# Redesigning a nanobody against a CheY-like protein

Our target is a CheY-like chemotaxis protein from Leeuwenhoekiella aestuarii.

Target sequence: MEIEILIVDDDPIFHLMISNLLKNLGVSKIKSILDPKEGLNYLLTHKDVPDILFLDINMPKLSGWQLLDSLNNSKVDLLSMKIYIVTSSIDKYDKDKSKEYNIVNFLNKPLKPNTLRKIVVEF

Starting nanobody, numbered sequentially along its chain: QVQLVESGGGLVQAGGSLRLSCTASGRISDNFLFAWFRQAPGKEREFLATVLVSDGRKYYMDSVKGRFTISRDKGKNTVYLQMDSLKPEDTAVYYCTAIDVTDFELQYWGQGTQVTVSS

Predicted complex (target, then binder):
């Protein structure tokens, strides 16, 4: 089964690294979006939600939390999408705030190959 | 179409140095990054280093940090990989790539250049 992965993160280097790792795991349906407003628009207008969303929190102009708030106020079916928050560090506030959303887990940057392998294999 | 041509590969003894060059044959806009990858026989392709065209920010994987240096010329059409303190484990085909950061599916890849480090 082909896994469809959406990555929303403003850092081009992160996209390079994660897409290389995912391709090595055999994932072929990877959508990379740097602008969080474009990421939000993609999710709001795309007929089928991705299987997995990797979402950065700290992005200019629209945070990952603001993006999730907008999705929760929409008609998009989020129950079938697994959401992973990607961040350079995780504090208690972010962990507590994640309980307000359907977040599978937090991932620290830089992502380790074994972490991605477990996510893709267990899907 | 943009074509990337690598040069500077070859045979070198452990502890030696090589400088790889990669020249783009077409216009590379500020929306691109240059990156170096390598692939050893029987191994997955490995990302090594990158430089963003827009602001020159660089990143190195830990396996090569301190030994390899990525740089660009002022013309923005050539990127270099200076490889120092080479080890037999560095033996691989080295690839230059240019990737549009606004559309990551738009990628240009070189043919690769062989680097062989003898013990």
């Amino acid at each position: 089964m082909e896994i469809e992965i959406l990555i929303v993160d403003d850092d081009p280097i992160f996209h390079l690294m994660i897409s290389n790792l995912l391709k090595n795991l055999g994932v072929s349906k990877i959508k990379s979006i740097l602008d969080p407003k474009e990421g939000l628009n993609y999710l709001l207008t795309h007929k089928d939600v991705p299987d997995i969303l990797f979402l950065d929190i700290n992005m200019p102009k629209l945070s990952g939390w603001q993006l999730l708030d907008s999705l929760n106020n929409s008609k998009v079916d989020l129950l079938s999408m697994k959401i992973y928050i990607v961040t350079s560090s995780i504090d208690k506030y972010d962990k507590d705030k994640s309980k307000e959303y359907n977040i599978v887990n937090f991932l620290n940057k830089p992502l380790k190959p074994n972490t991605l392998r477990k996510i893709v294999v267990e899907f | 179409q943009v074509q990337l041509v690598e040069s500077g590969g070859g045979l070198v003894q452990a502890g030696g140095s090589l400088r790889l060059s990669c020249t783009a044959s077409g216009r590379i806009s500020d929306n691109f990054l240059f990156a170096w990858f390598r692939q050893a026989p029987g191994k997955e392709r490995e990302f090594l280093a990158t430089v963003l065209v827009s602001d020159g920010r660089k990143y190195y994987m830990d396996s090569v940090k301190g030994r390899f240096t990525i740089s660009r010329d002022k013309g923005k059409n050539t990127v270099y990989l200076q490889m120092d303190s080479l080890k037999p484990e560095d033996t691989a085909v080295y690839y230059c790539t240019a990737i549009d950061v606004t559309d990551f599916e738009l990628q240009y890849w070189g043919q690769g250049t062989q680097v062989t480090v003898s013990s």

Every structure and binding effect here came from computer prediction, with nothing measured at the bench.

## 1. R57K and F104S

We begin with R57K in CDR2 and F104S in CDR3. R57 formed a salt bridge with target D11, while F104 covered target P12, H15, L16, S32 and L34. This mutant was predicted to bind far less tightly than the starting design. It had no reliable placement on the target, plausibly because a small, polar serine could not replace a broad aromatic ring.

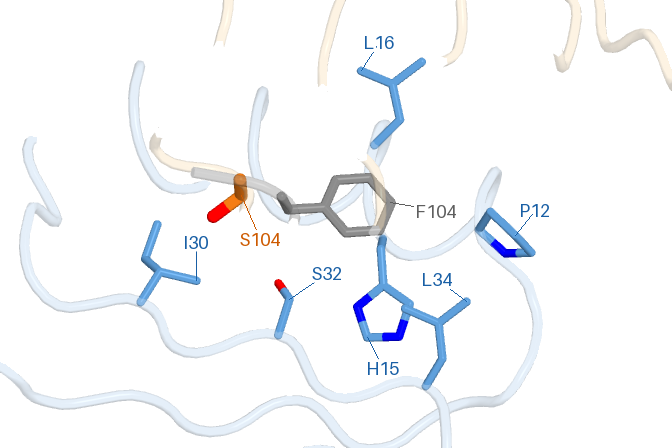
F104S beside target P12, H15, L16, S32 and L34, with the old side chain gray, the new one orange and target residues blue. Throughout, dashed lines are the polar contacts of just the one model drawn; some don't hold up in repeat predictions, and the text doesn't count them.

## 2. A35F and V101L

Next came A35F, where alanine grazed target L16, and V101L, where valine rested against target P12 and L34. As a result, predicted affinity fell sharply. No convincing complex emerged. Both substitutions added bulk, so crowding was a reasonable suspect.

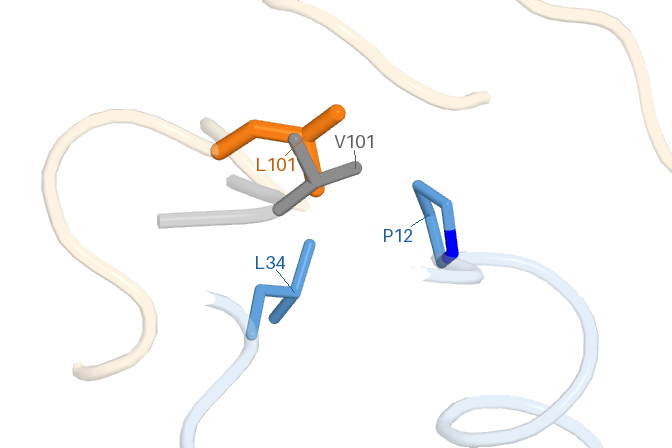
V101L near target P12 and L34, overlaid on the earlier pose.

## 3. L33Q and I99L

L33Q and I99L both concerned target L16, which L33 in CDR1 pressed against and I99 in CDR3 only brushed. The modelled interaction lost much of its strength, and the nanobody's position became uncertain. Glutamine's polar amide may have suited that greasy neighbor poorly, though I99L could also have contributed.

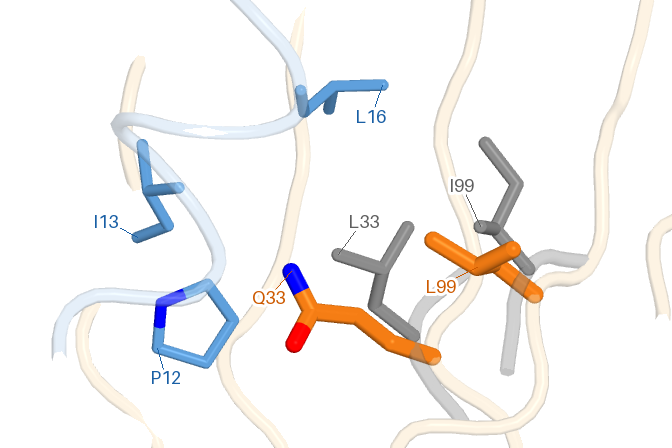
L33Q and I99L near target P12, I13 and L16, overlaid on the earlier pose.

## 4. R57K and Y59N

Now consider R57K, at the bridge to target D11, with Y59N, whose tyrosine lay across target I13 and M17. With these made, the nanobody was expected to bind much worse. Its pose was unresolved. Lysine kept the charge, but perhaps lacked arginine's reach and hydrogen-bonding geometry.

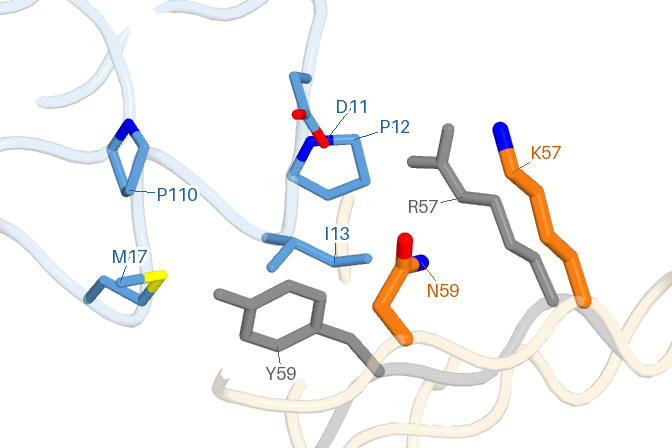
Y59N and R57K near target D11, I13 and M17.

## 5. L33E and R57M

L33E replaced the leucine against target L16, and R57M the partner of target D11. Taking these on brought a large predicted loss of binding, with no dependable pose. Burying a charge beside leucine is usually costly, and methionine cannot form a salt bridge, so either could have been responsible.

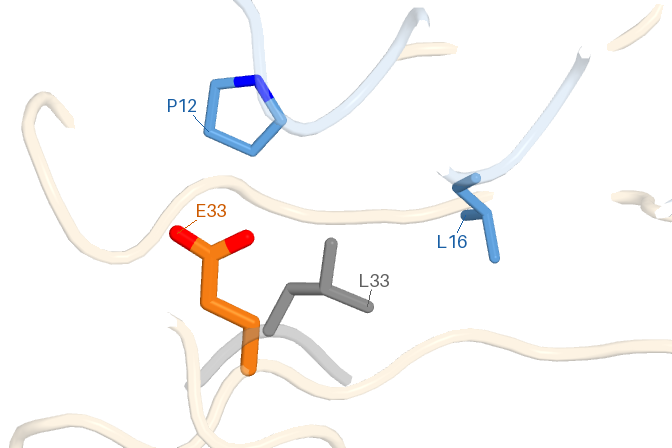
L33E near target P12 and L16, overlaid on the earlier pose.

## 6. L52I and D103N

L52I altered a CDR2 leucine touching target I13, and D103N a CDR3 aspartate with no steady contact. The prediction flagged this mutant as tighter, and it became the running best.

I52 reached target P12 as well as I13, and N103 grazed target S32. Binder E105 gained a salt bridge to target K31, while binder V101 lost target L34. Isoleucine's branching may have fitted the helix better, or removing a charge may have helped CDR3 settle; we cannot separate the two.

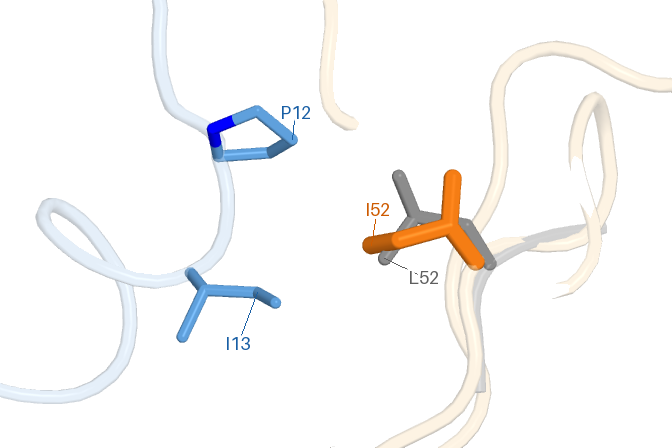
L52I beside target P12 and I13.

## 7. T102I and F104W

On that background came T102I, where threonine brushed target L34, and F104W, at the ring covering target P12, H15, L16, S32 and L34. This mutant was predicted to bind more tightly than the running best, and both substitutions were carried forward.

W104 kept the same partners, I102 just reached target E38, and binder R45 gained a hydrogen bond to target N20. The larger indole plausibly covered the patch between helix and strand more fully, although it was not tested alone.

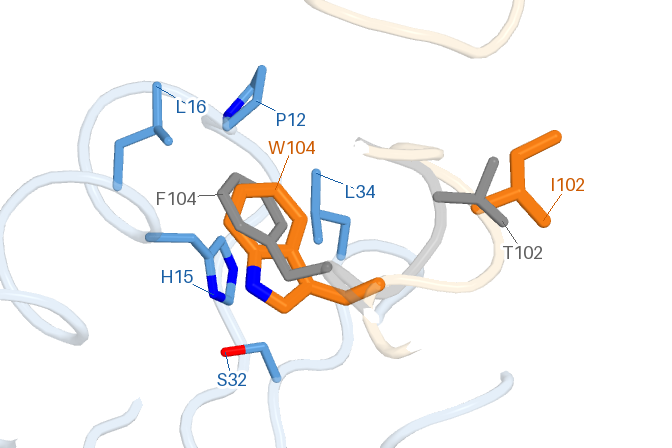
F104W and T102I with target P12, H15, L16, S32 and L34.

## 8. Y59D and W104M

Y59D changed the tyrosine over target I13 and M17, and W104M the tryptophan on the patch we just saw. Computed affinity dropped steeply as a result.

Both new residues kept the old partners, and binder I52, lately touching only target P12, regained I13. However, binder E105 lost its bridge to target K31. A carboxylate against hydrophobic residues and a thinner side chain at 104 were both likely liabilities.

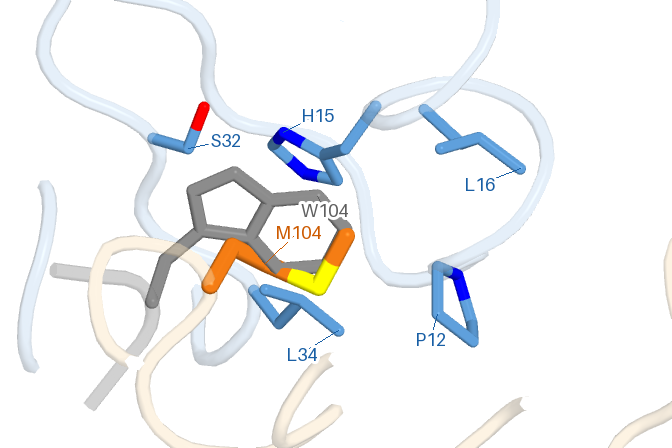
W104M against target P12, H15, L16, S32 and L34.

## 9. V101T and W104M

Here W104M, again on the patch around target H15, accompanied V101T, whose valine touched target P12. The predicted interaction lost strength against the running best.

T101 still met target P12, but M104 let go of target S32. In the binder's framework, F47 took over target N20 from F37 and R45, and E44 left target N24. The decline was milder than with Y59D, suggesting that aspartate had added a penalty of its own.

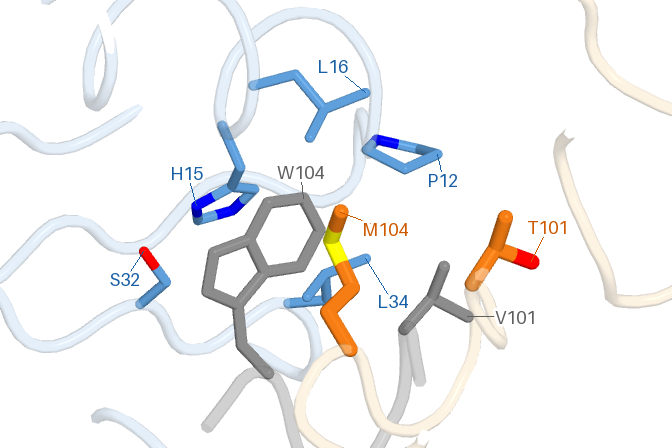
W104M and V101T with target P12, H15, L16, S32 and L34.

## 10. L33T and Y59D

We return to the contact with target L16 through L33T, and to target I13 and M17 through Y59D. Given both, the nanobody was expected to bind far worse. It found no credible arrangement, perhaps because both substitutions put shorter, more polar groups against the helix's hydrophobic face.

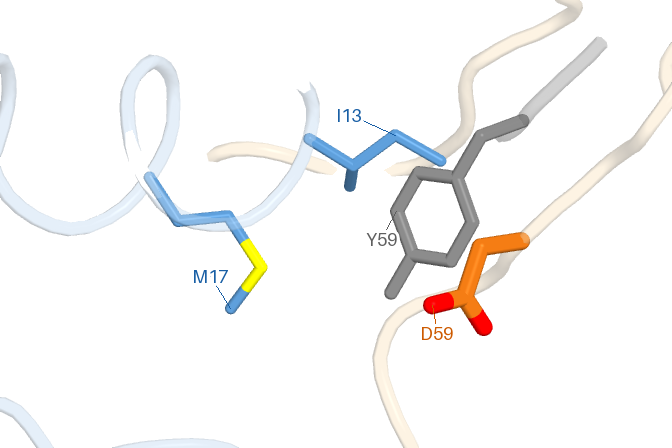
Y59D near target I13 and M17.

## 11. I52Y and Y59F

I52Y replaced the isoleucine against target P12, while Y59F removed the hydroxyl from the ring over target I13 and M17. The result was a severe predicted loss of binding, without a trustworthy pose. Tyrosine may have been too large at 52, but no contacts were available to check that.

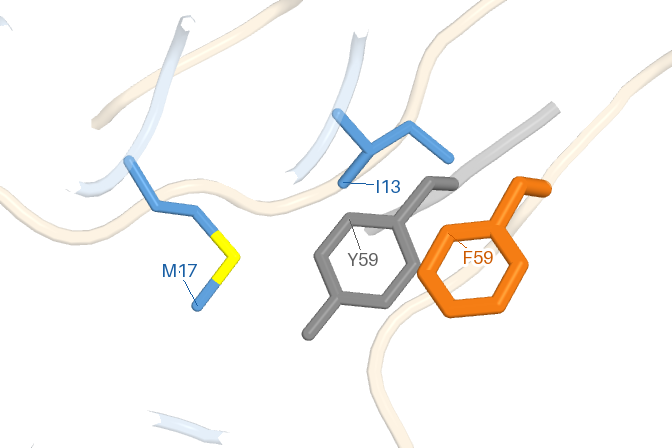
Y59F near target I13 and M17.

## 12. I52F and W104L

I52F changed that same neighbor of target P12, and W104L the ring spanning target P12, H15, L16, S32 and L34. This pair was flagged as probably much looser than the running best.

F52 touched target P12 and I13, but L104 lost target P12 and L16. Binder I99 moved onto target L16 as binder T50 left it, and R57's bridge to target D11 broke. Leucine seemed too small for the patch, and the ring at 52 may have displaced CDR2.

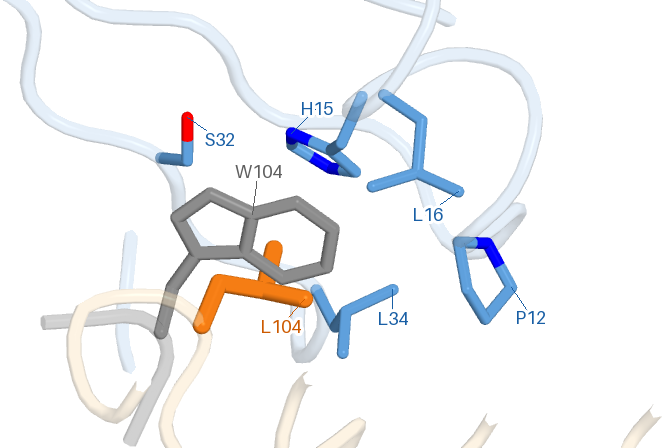
W104L with target P12, H15, L16, S32 and L34.

## 13. A35L and I52V

A35L enlarged an alanine now nestled against target L16, and I52V shortened the residue on target P12. This mutant was predicted to bind far less tightly, and its placement was doubtful. As with A35F, position 35 may have had no room to spare.

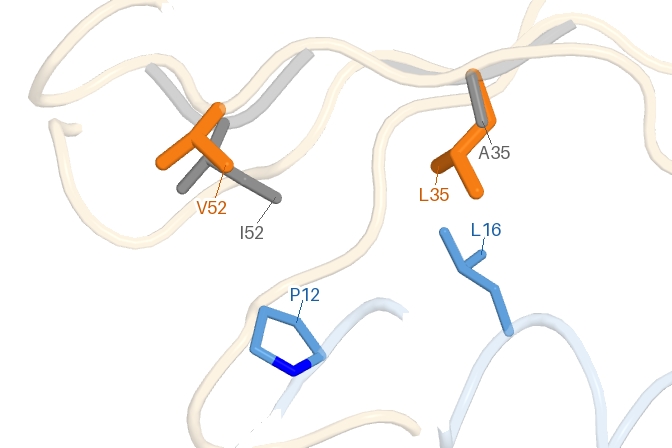
I52V and A35L near target P12 and L16, overlaid on the earlier pose.

## 14. L33I and E105L

L33I reshaped the contact with target L16, and E105L replaced the glutamate paired with target K31. With these substitutions, predicted affinity plunged and no clear pose survived. Leucine could not keep the salt bridge, and isoleucine's different branching may also have fitted poorly.

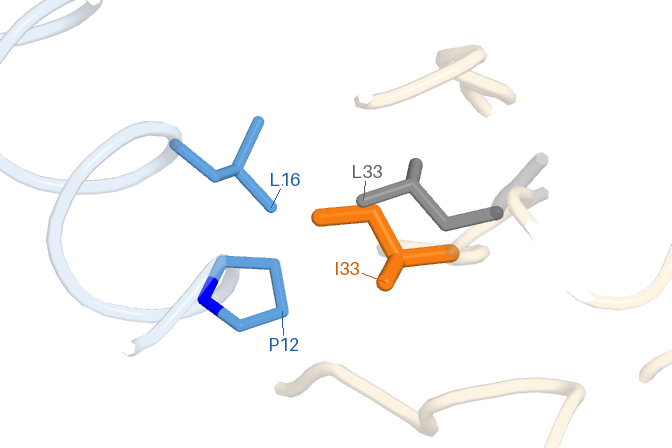
L33I near target P12 and L16.

## 15. L33M and T50I

L33M and T50I, the latter in CDR2, both changed residues lying against target L16. The modelled interaction was far weaker than that of the running best, with no settled orientation. Both newcomers were hydrophobic, so shape may have mattered here as much as greasiness.

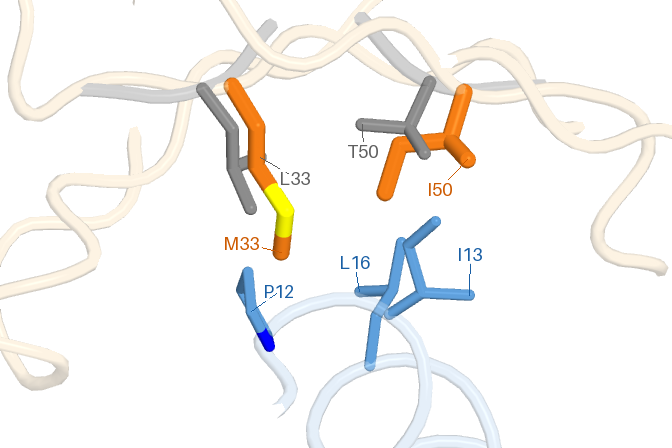
T50I and L33M near target P12, I13 and L16.

## 16. L33N and Y59S

Then came L33N, facing target L16, and Y59S, facing target I13 and M17. Once these were made, the nanobody was expected to bind much worse. The complex was poorly defined, possibly because small polar groups paid to shed water without finding hydrogen-bonding partners.

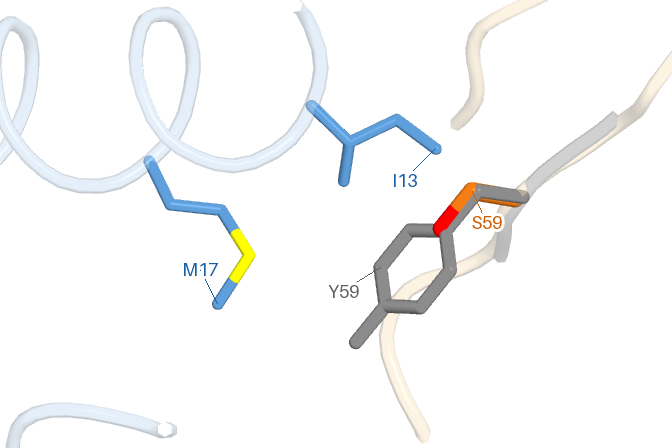
Y59S near target I13 and M17, overlaid on the earlier pose.

## 17. Y59G and I102T

Y59G removed the side chain over target I13 and M17, while I102T restored threonine where isoleucine had grazed target E38. Taking these on improved predicted binding, and this mutant became the running best.

G59 only skimmed target I13 and M17, and T102 made no lasting contact. Binder L33 gained target P12, and binder F47 gained packing and a backbone hydrogen bond with target N20. Meanwhile, binder F37 and R45 released target N20, and binder E44 released target N24.

Glycine may have let the nanobody reseat without burying a polar group. Yet a similar framework shift accompanied the decline in mutant 9, so the contacts did not fully explain this gain, and I102T may share the credit.

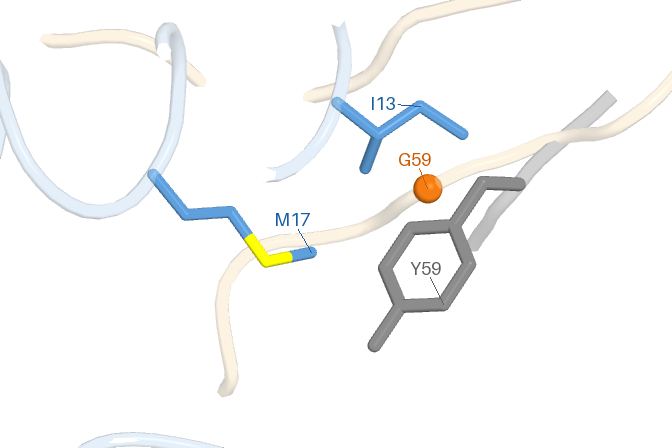
Y59G beside target I13 and M17.

## 18. T50I and R57M

T50I changed a threonine touching target I13 and L16, and R57M an arginine that bridged to target D11 and leaned on I13. The prediction marked this pair as far looser than the running best, with no believable pose. Crowding at 50 and the missing charge at 57 were both plausible causes.

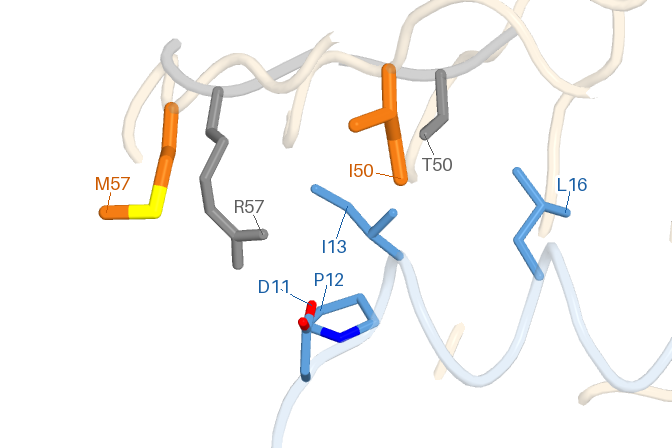
T50I and R57M near target D11, P12, I13 and L16.

## What this target wants

The best design overall was mutant 17, carrying L52I, Y59G, D103N and F104W. It was predicted to bind far better than the start, through a confidently modelled interface.

Final sequence: QVQLVESGGGLVQAGGSLRLSCTASGRISDNFLFAWFRQAPGKEREFLATVIVSDGRKGYMDSVKGRFTISRDKGKNTVYLQMDSLKPEDTAVYYCTAIDVTNWELQYWGQGTQVTVSS

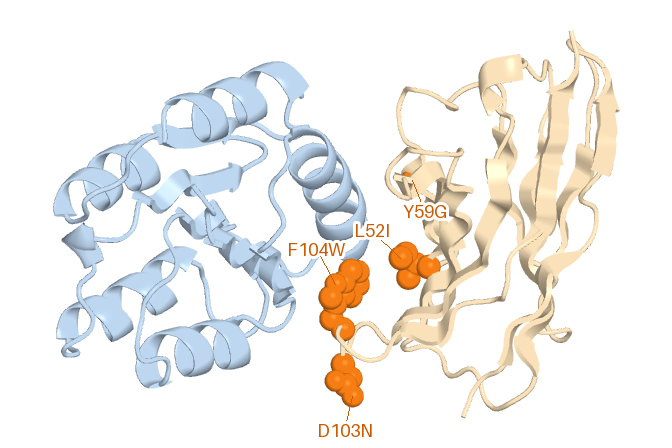
The final complex, with the target pale blue, the binder pale orange and side chains differing from the start as orange spheres.

So what did the predictions favor? Above all, a close hydrophobic fit to the target helix bearing P12, I13, L16 and M17. The binder supplied leucine at 33, compact threonine at 50, isoleucine at 52 and valine at 101, backed by framework F37, F47 and M61. Position 104 favored a large aromatic, with tryptophan stretching from that helix to target S32 and L34. On the flanks, binder R57 paired with target D11, and binder E105 with target K31.

The predictions argued against replacing L33 or either charged residue, enlarging 35 or 50, putting rings at 52, or shrinking 104. At 59, glycine served well, whereas small polar or acidic residues appeared only in much weaker predicted binders. Because substitutions always came in pairs, these preferences remain inferences.